# Nanobody substitutions against a Paenibacillus DUF4367 protein

Our target is a DUF4367 domain-containing protein from Paenibacillus.

Here is its sequence: MLVSPGIKEYSSLQELVAGIGFEVTDIGGIPFEVEDTSYFSIGVETAQIRYSGANNSLTFRISPGTNDNSGNYEEYGDANIIQIGNEQATIKGNQGKYELAIWNSQGFSYSLSLKKGVSEEELLSMIKSVR

And here is the starting nanobody, numbered sequentially along the chain: QVQLVESGGGLVQPRGSLRLSCAASGFTFSRYKMSWYRQAPGKEREMVSTILPGSGTTNYSDSVKGRFTISRDNAKNTVYLHMNSLKPEDTAVYYCNAGRGDYGPWGQGTQVTVSS

Here is the predicted structure of the unmutated complex.
Amino acid sequence: MLVSPGIKEYSSLQELVAGIGFEVTDIGGIPFEVEDTSYFSIGVETAQIRYSGANNSLTFRISPGTNDNSGNYEEYGDANIIQIGNEQATIKGNQGKYELAIWNSQGFSYSLSLKKGVSEEELLSMIKSVR
Amino acid sequence: QVQLVESGGGLVQPRGSLRLSCAASGFTFSRYKMSWYRQAPGKEREMVSTILPGSGTTNYSDSVKGRFTISRDNAKNTVYLHMNSLKPEDTAVYYCNAGRGDYGPWGQGTQVTVSS
């Protein structure tokens, strides 16, 4: 490959998996009605799924390793570490509404970014849906 | 350290069968697409077969479809290629690959020779 891939869109989850070369699953527990789902790769090793609804959207990213893949460097009023079984997630937001979660599991780095913050319980439900 | 070690190659008569194995270590095997490629003398390396993580969906090049079967055993971190109805044209070094074929690691290969 002469040039690193930028953003590439796929027509299905299976096509994304075939292209990126590692397992990617849809996220569950999304606390809004999803009207559109789209599948991307970013660069060489980051898979992205975007879930869009009328009033919110969710960007879910998976990449090998442990580096933060969210692309989000915004400062938030709340930044907490929460325990998920034997693993930890960093969650960020304002006034009890969280817009970002970052965690690692089994050799992969994960992130969730929301356009509008959700409760901690809603965020945890989504994190736990990713096996 | 990622390692891929192919085995099971050898000399076989036409219409014969072989089973290749690729033992993997150093990464979470069950999460990755696994592939077999081959390279005959004077030719470029070509895809033979792939198997996706999760679903286990398989794909085959036209030249081997119906004759070769890819499978994986996640408990043993091993991918297999069952080759049936072998032809002299199948003579090549066979390589396994993890992940994206253009970016993933490669094994050292195992030679398959089908006598004419």

Every structure and every change in binding that follows is a computed prediction, unconfirmed by measurement.

1. Given Arg31Val, our first candidate is expected to fall far short of the starting nanobody in binding the target. Arg31, in the binder's CDR1 loop, forms a salt bridge and backbone hydrogen bonds with target Glu23, rests against target Phe108 and hydrogen-bonds to target Tyr110. With valine, no reliable pose emerges, probably because it lacks arginine's reach and charge. The starting nanobody remains our working design.

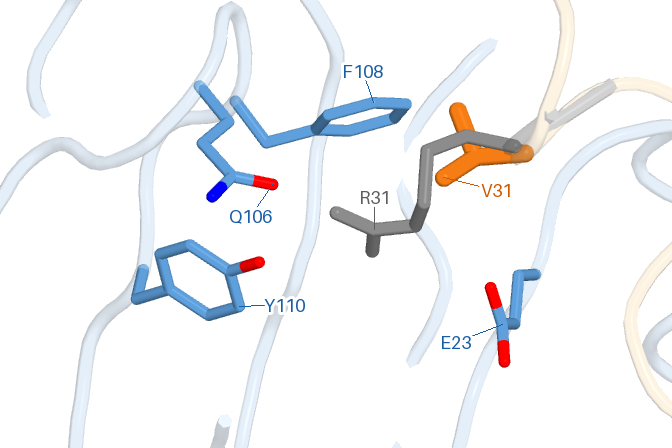
Arg31Val laid onto the earlier pose, with the old side chain gray, the new one orange, and target Glu23, Gln106, Phe108 and Tyr110 blue. Here and below, any dashes link polar atoms that lie close in one sampled model; only those that persist from model to model count as bonds in the text.

2. So here's the deal with Tyr32Asn plus Gly54Glu: predicted binding is far worse. In the working design, CDR1's Tyr32 lies against target Phe22 and Phe108, while CDR2's Gly54 grazes target Glu23. This candidate cannot be placed with confidence. Losing an aromatic ring could hurt, as could setting one glutamate beside another, but we cannot separate the two.

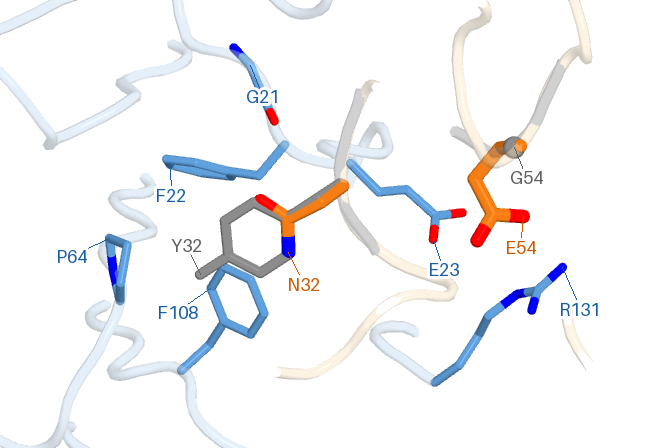
Tyr32Asn and Gly54Glu laid onto the earlier pose, with target Phe22, Glu23 and Phe108.

3. Here is the call for Lys33Tyr with Asp102Ser: computed binding is sharply down. Lys33, in CDR1, hydrogen-bonds to the target backbone at Ala18 and Gly21, whereas CDR3's Asp102 has no consistent partner. That makes losing the lysine the likelier cause, though the substitutions come together and leave no trustworthy pose to inspect.

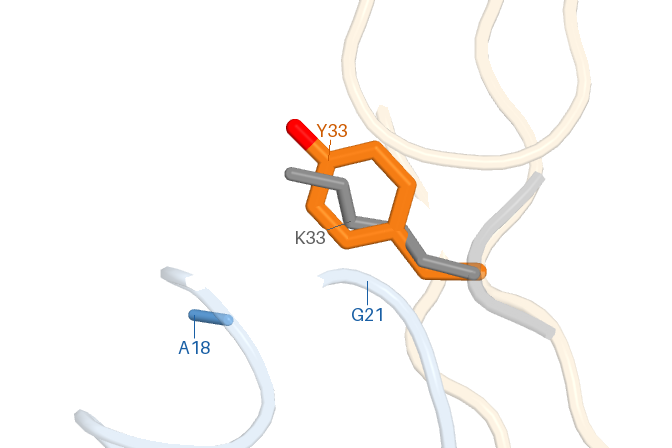
Lys33Tyr, shown with target Ala18 and Gly21.

4. A quick pass on Arg31Asn with Tyr103Val: the pair seems to hurt predicted binding badly. The asparagine still touches target Glu23 and Phe108 and keeps the backbone-to-backbone bond, but loses the salt bridge and the bond to target Tyr110. In CDR3, valine meets target Val44 as tyrosine does, while binder Arg100 loses its bond to that residue's backbone. The missing polar contacts may explain the drop, and either substitution could contribute.

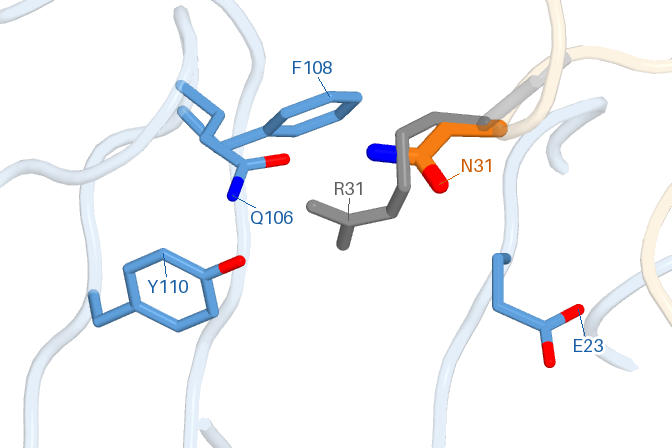
Arg31Asn, shown with target Glu23, Gln106, Phe108 and Tyr110.

5. Given Tyr32Lys, we expect the candidate to bind far less well than the working design. A flexible, charged chain replaces the ring that sits against target Phe22 and Phe108, and no dependable placement results. Presumably this nonpolar patch offers little to repay stripping the water from a charge.

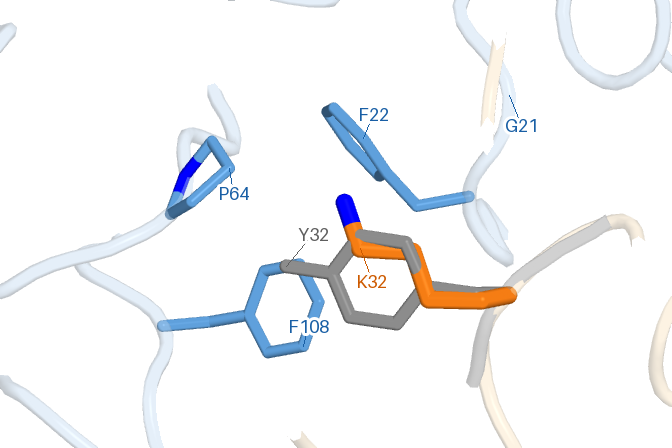
Tyr32Lys superimposed on the earlier pose, with target Gly21, Phe22, Pro64 and Phe108.

6. Here's the story with Tyr32Ile plus Thr57Gln: the candidate is modelled to bind worse. Isoleucine holds on to target Phe22 but loses target Phe108. In CDR2, glutamine turns threonine's marginal contact with target Gln14 into a hydrogen bond. Elsewhere, binder Arg31 stops packing against target Glu23, binder Leu52 leaves target Gln14, and binder Arg100 loses its bond to target Val44. The new hydrogen bond apparently cannot cover those losses.

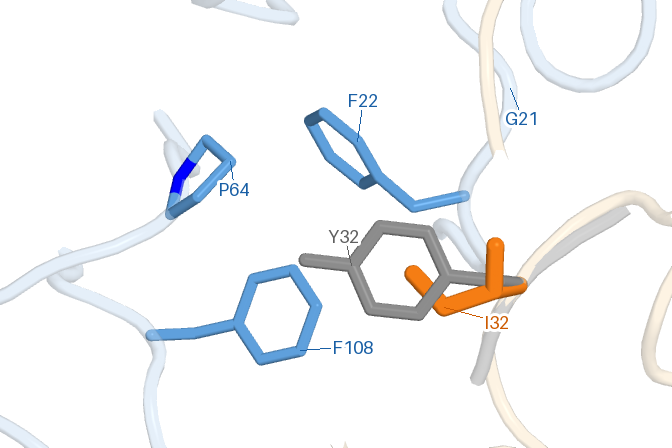
Tyr32Ile, shown with target Gly21, Phe22, Pro64 and Phe108.

7. The call for Gly54Arg with Arg100Lys is that predicted binding goes down. The new CDR2 arginine gains a salt bridge to target Glu23. In CDR3, however, lysine only skims the surface, giving up arginine's packing against target Ile20 and its bond to the backbone of target Val44. Keeping the positive charge does not preserve those contacts, and their loss may outweigh the bridge, although neither substitution is tested alone.

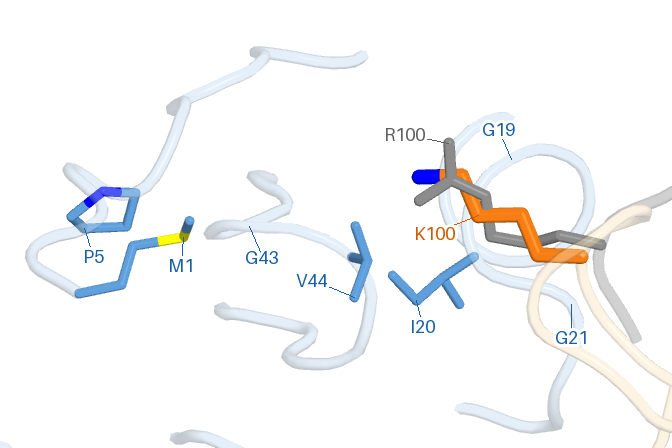
Arg100Lys, shown with target Gly19, Ile20, Gly21, Gly43 and Val44.

8. A quick look at Leu52Asn: it seems to weaken modelled binding greatly. This CDR2 leucine leans on Gln14 and Ala18 in a target helix, while asparagine keeps only a faint contact with that alanine. The two side chains are broadly similar in size, so the likely trouble is a polar amide where the helix favors a nonpolar partner.

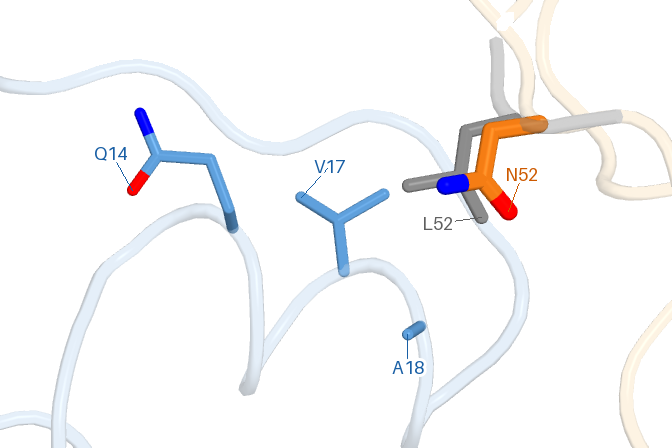
Leu52Asn, shown with target Gln14, Val17 and Ala18.

9. Given Gly99Arg, binding is expected to fall well below that of the working design. This CDR3 glycine just brushes target Gly21, and with arginine the complex has no convincing arrangement. There may be little room for a side chain here, or the loop may need backbone angles that glycine adopts most easily.

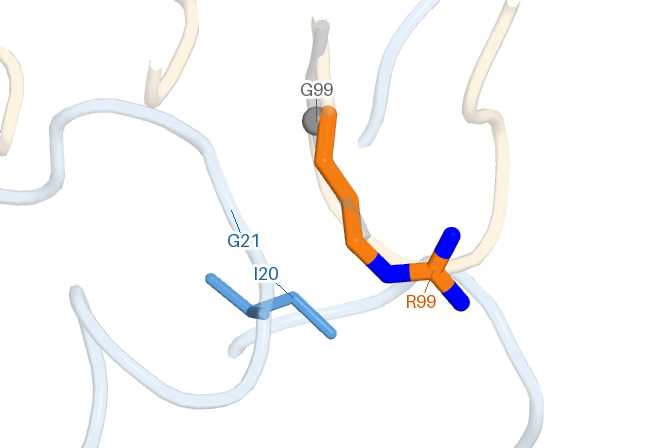
Gly99Arg laid onto the earlier pose, with target Ile20 and Gly21.

10. So here's the deal with Tyr32Ile on its own: it is predicted to bind worse. As in candidate 6, contact with target Phe22 survives, contact with target Phe108 goes, and binder Arg31, Leu52 and Arg100 suffer the same losses. Isoleucine alone is therefore enough to produce that pattern, probably because its short, branched shape cannot span both target rings.

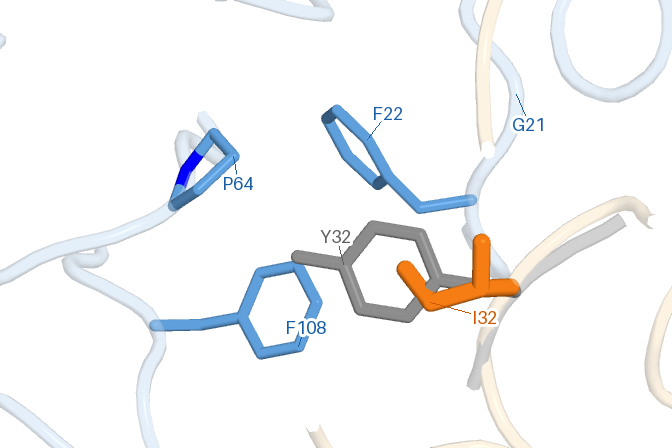
The single substitution Tyr32Ile, with target Gly21, Phe22, Pro64 and Phe108.

11. Here is the call for Tyr32Phe: computed binding is about flat. Phenylalanine stays against target Phe22 and Phe108 and adds target Pro64, while binder Leu52 slips off target Gln14. This suggests that the ring does the work and the hydroxyl is dispensable. With no clear gain, the working design keeps tyrosine.

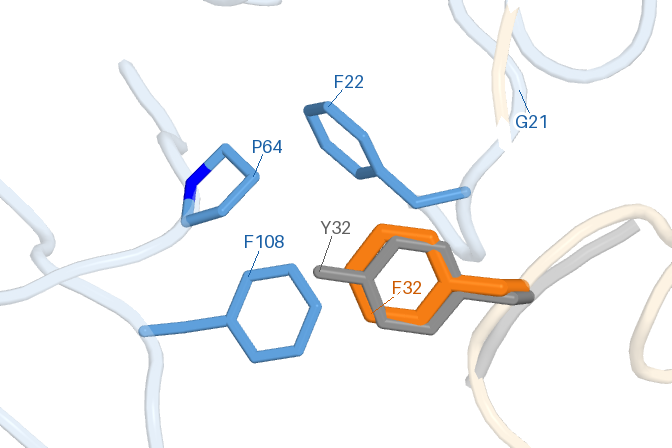
Tyr32Phe, shown with target Gly21, Phe22, Pro64 and Phe108.

12. A quick pass on Gly99Ser: it appears to cost a great deal of predicted binding. Glycine's glancing contact with target Gly21 again gives way to an uncertain pose, and so slight a contact does not explain the drop. Since small, neutral serine fares like arginine, a very tight fit or a glycine-dependent loop shape is more plausible than a problem of charge.

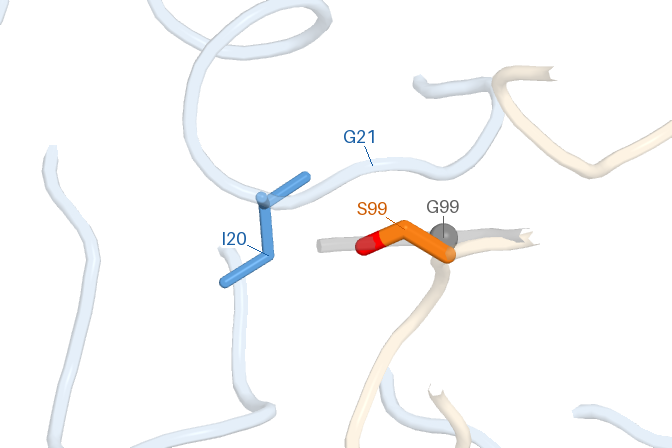
Gly99Ser superimposed on the earlier pose, with target Ile20 and Gly21.

13. Given Tyr32Val and Lys33Leu, the candidate is expected to trail the working design in binding by a wide margin. Valine removes the ring facing target Phe22 and Phe108, and leucine has no side-chain donor for the backbone of target Ala18. Either loss could matter, and we have no credible pose from which to read new contacts. Our working design is still the starting nanobody.

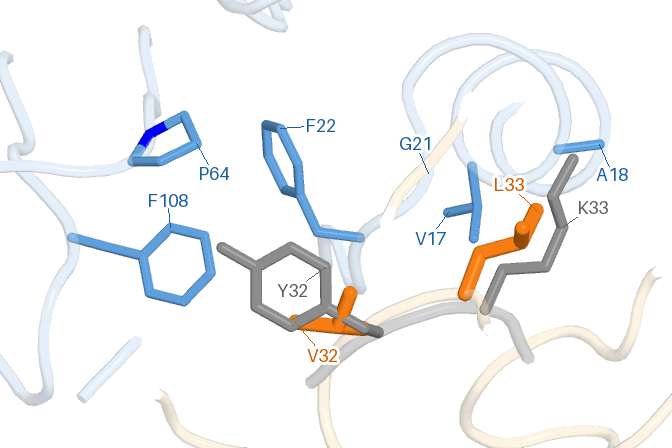
Lys33Leu and Tyr32Val, shown with target Ala18, Gly21, Phe22 and Phe108.

14. Here's the story with Thr28Tyr: the candidate is predicted to bind better. Threonine, in CDR1, hydrogen-bonds to the backbone of target Gln106. Tyrosine gives up that bond and lies against the target loop at Gln106 and Gly107. A glycine leaves the backbone accessible to a flat ring, and the broader contact plausibly outweighs the lost bond. Tyr28 is carried forward into the working design.

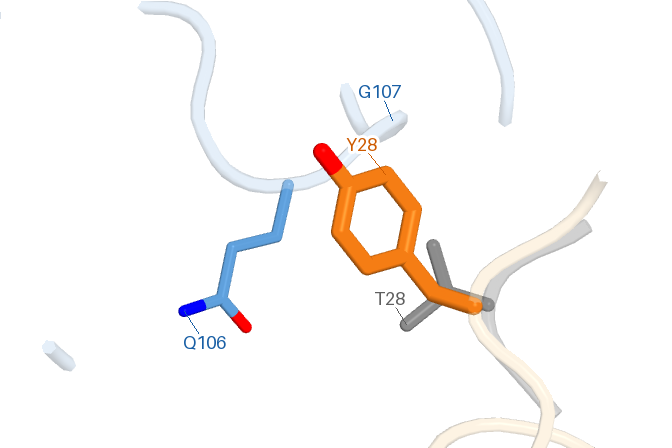
Thr28Tyr, shown with target Gln106 and Gly107.

15. The call for Arg100Asn with Asp102Glu is that modelled binding goes up. In the current working design, Arg100 bonds to the target backbone at Gly19 and Val44 and rests on target Ile20 and Val44. Asparagine keeps all but the valine packing and adds a bond to the backbone of target Ile20. The longer glutamate reaches target Val44, where aspartate has no steady contact. Binder Tyr103 also settles against target Ile20 and bonds to the target backbone at Ile20 and Gly21. CDR3 seems to fit more closely as a whole, so neither substitution gets sole credit. Both join the working design.

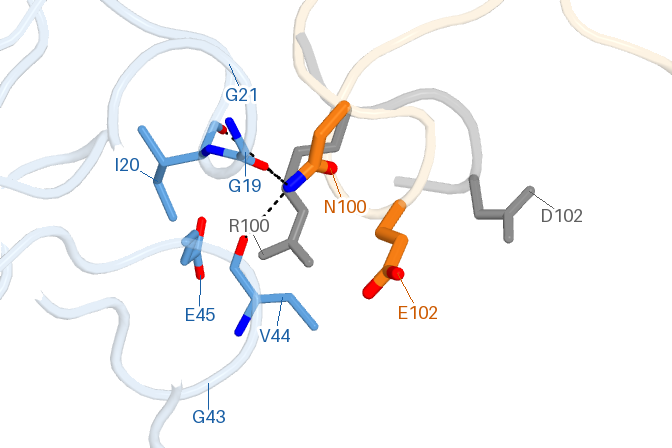
Arg100Asn and Asp102Glu, shown with target Gly19, Ile20, Gly21 and Val44.

16. A quick look at Tyr32Leu in this updated design: it seems to reduce predicted binding. Where tyrosine sits against target Phe22 and Phe108, leucine makes only light contact, and binder Tyr103 loses its packing with target Ile20. Being hydrophobic is apparently not enough without the flat aromatic face, and tyrosine stays.

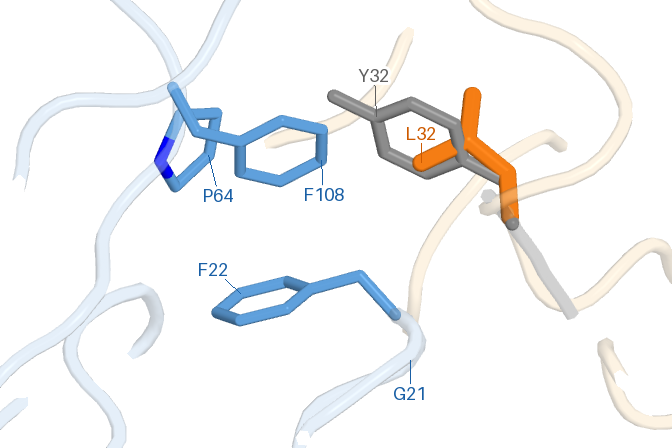
Tyr32Leu, shown with target Gly21, Phe22, Pro64 and Phe108.

17. Given Tyr32Ile in the updated background, the candidate is expected to fall far short of the working design in binding. Isoleucine now scarcely reaches either target Phe22 or Phe108. Binder Asn100 also loses its bonds to the target backbone at Gly19 and Ile20, along with its packing against the latter. The ring in CDR1 may thus help keep CDR3 seated too.

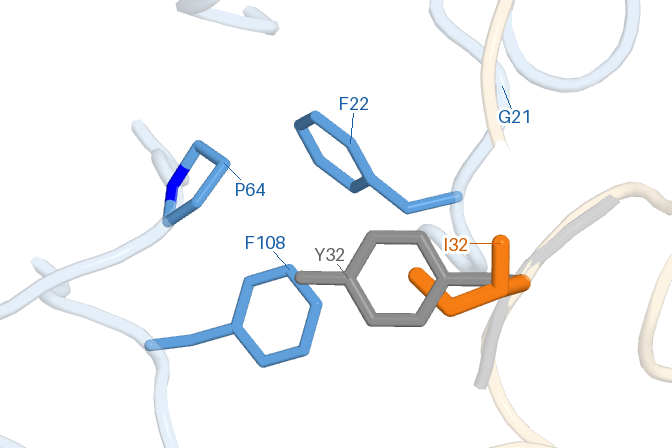
Tyr32Ile alongside target Gly21, Phe22, Pro64 and Phe108.

18. So here's the deal with Tyr28Trp: it is predicted to bind about the same. Tryptophan keeps the contact with target Gln106 and trades target Gly107 for Phe108. Either aromatic side chain seems able to cover this area, and the larger one brings no evident advantage. The working design keeps Tyr28.

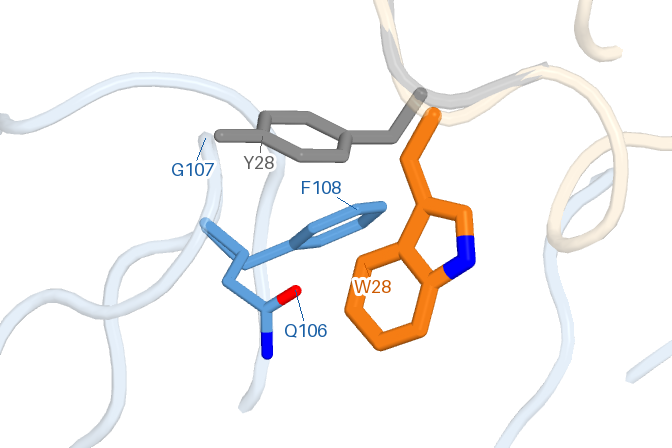
Tyr28Trp, shown with target Gln106, Gly107 and Phe108.

The best design overall is therefore candidate 15, carrying Thr28Tyr, Arg100Asn and Asp102Glu. It is predicted to bind far better than the starting nanobody, and its interface is modelled with confidence.

Here is its sequence: QVQLVESGGGLVQPRGSLRLSCAASGFYFSRYKMSWYRQAPGKEREMVSTILPGSGTTNYSDSVKGRFTISRDNAKNTVYLHMNSLKPEDTAVYYCNAGNGEYGPWGQGTQVTVSS

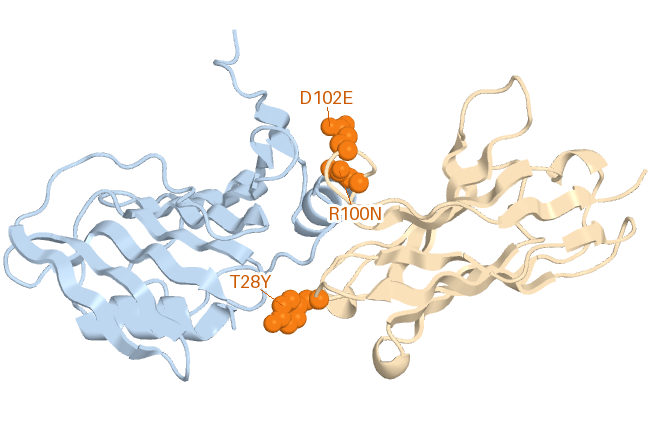
The whole final complex, with the target pale blue, the binder pale orange, and the side chains that differ from the start as orange spheres.

So what does this target want from a binder? In CDR1, the predictions favor an aromatic ring at position 32, tyrosine or phenylalanine, against target Phe22 and Phe108, and tyrosine or tryptophan at 28, beside target Gln106. They favor arginine at 31, reaching target Glu23 and Tyr110. Lysine at 33, bonding to the target backbone, also looks worth keeping, though it is only ever replaced alongside another residue.

In CDR2, the predictions favor nonpolar Leu52 against target Ala18. Its neighbor Pro53 contacts target Val17, Phe22 and Glu23, but is never varied. In CDR3, they favor glycine at 99 and the pairing of Asn100 with Glu102. Together with binder Tyr103, that pair covers target Ile20 and Val44, while the asparagine and tyrosine hydrogen-bond to the nearby target backbone.

The things to avoid, on these predictions, are aliphatic or charged replacements at binder position 32, short side chains at 31, a polar amide at 52, and even a small side chain at 99. An added salt bridge or hydrogen bond is no guarantee of progress when established contacts disappear with it. The favored designs keep the central CDR1 contacts intact and extend the fit on either side.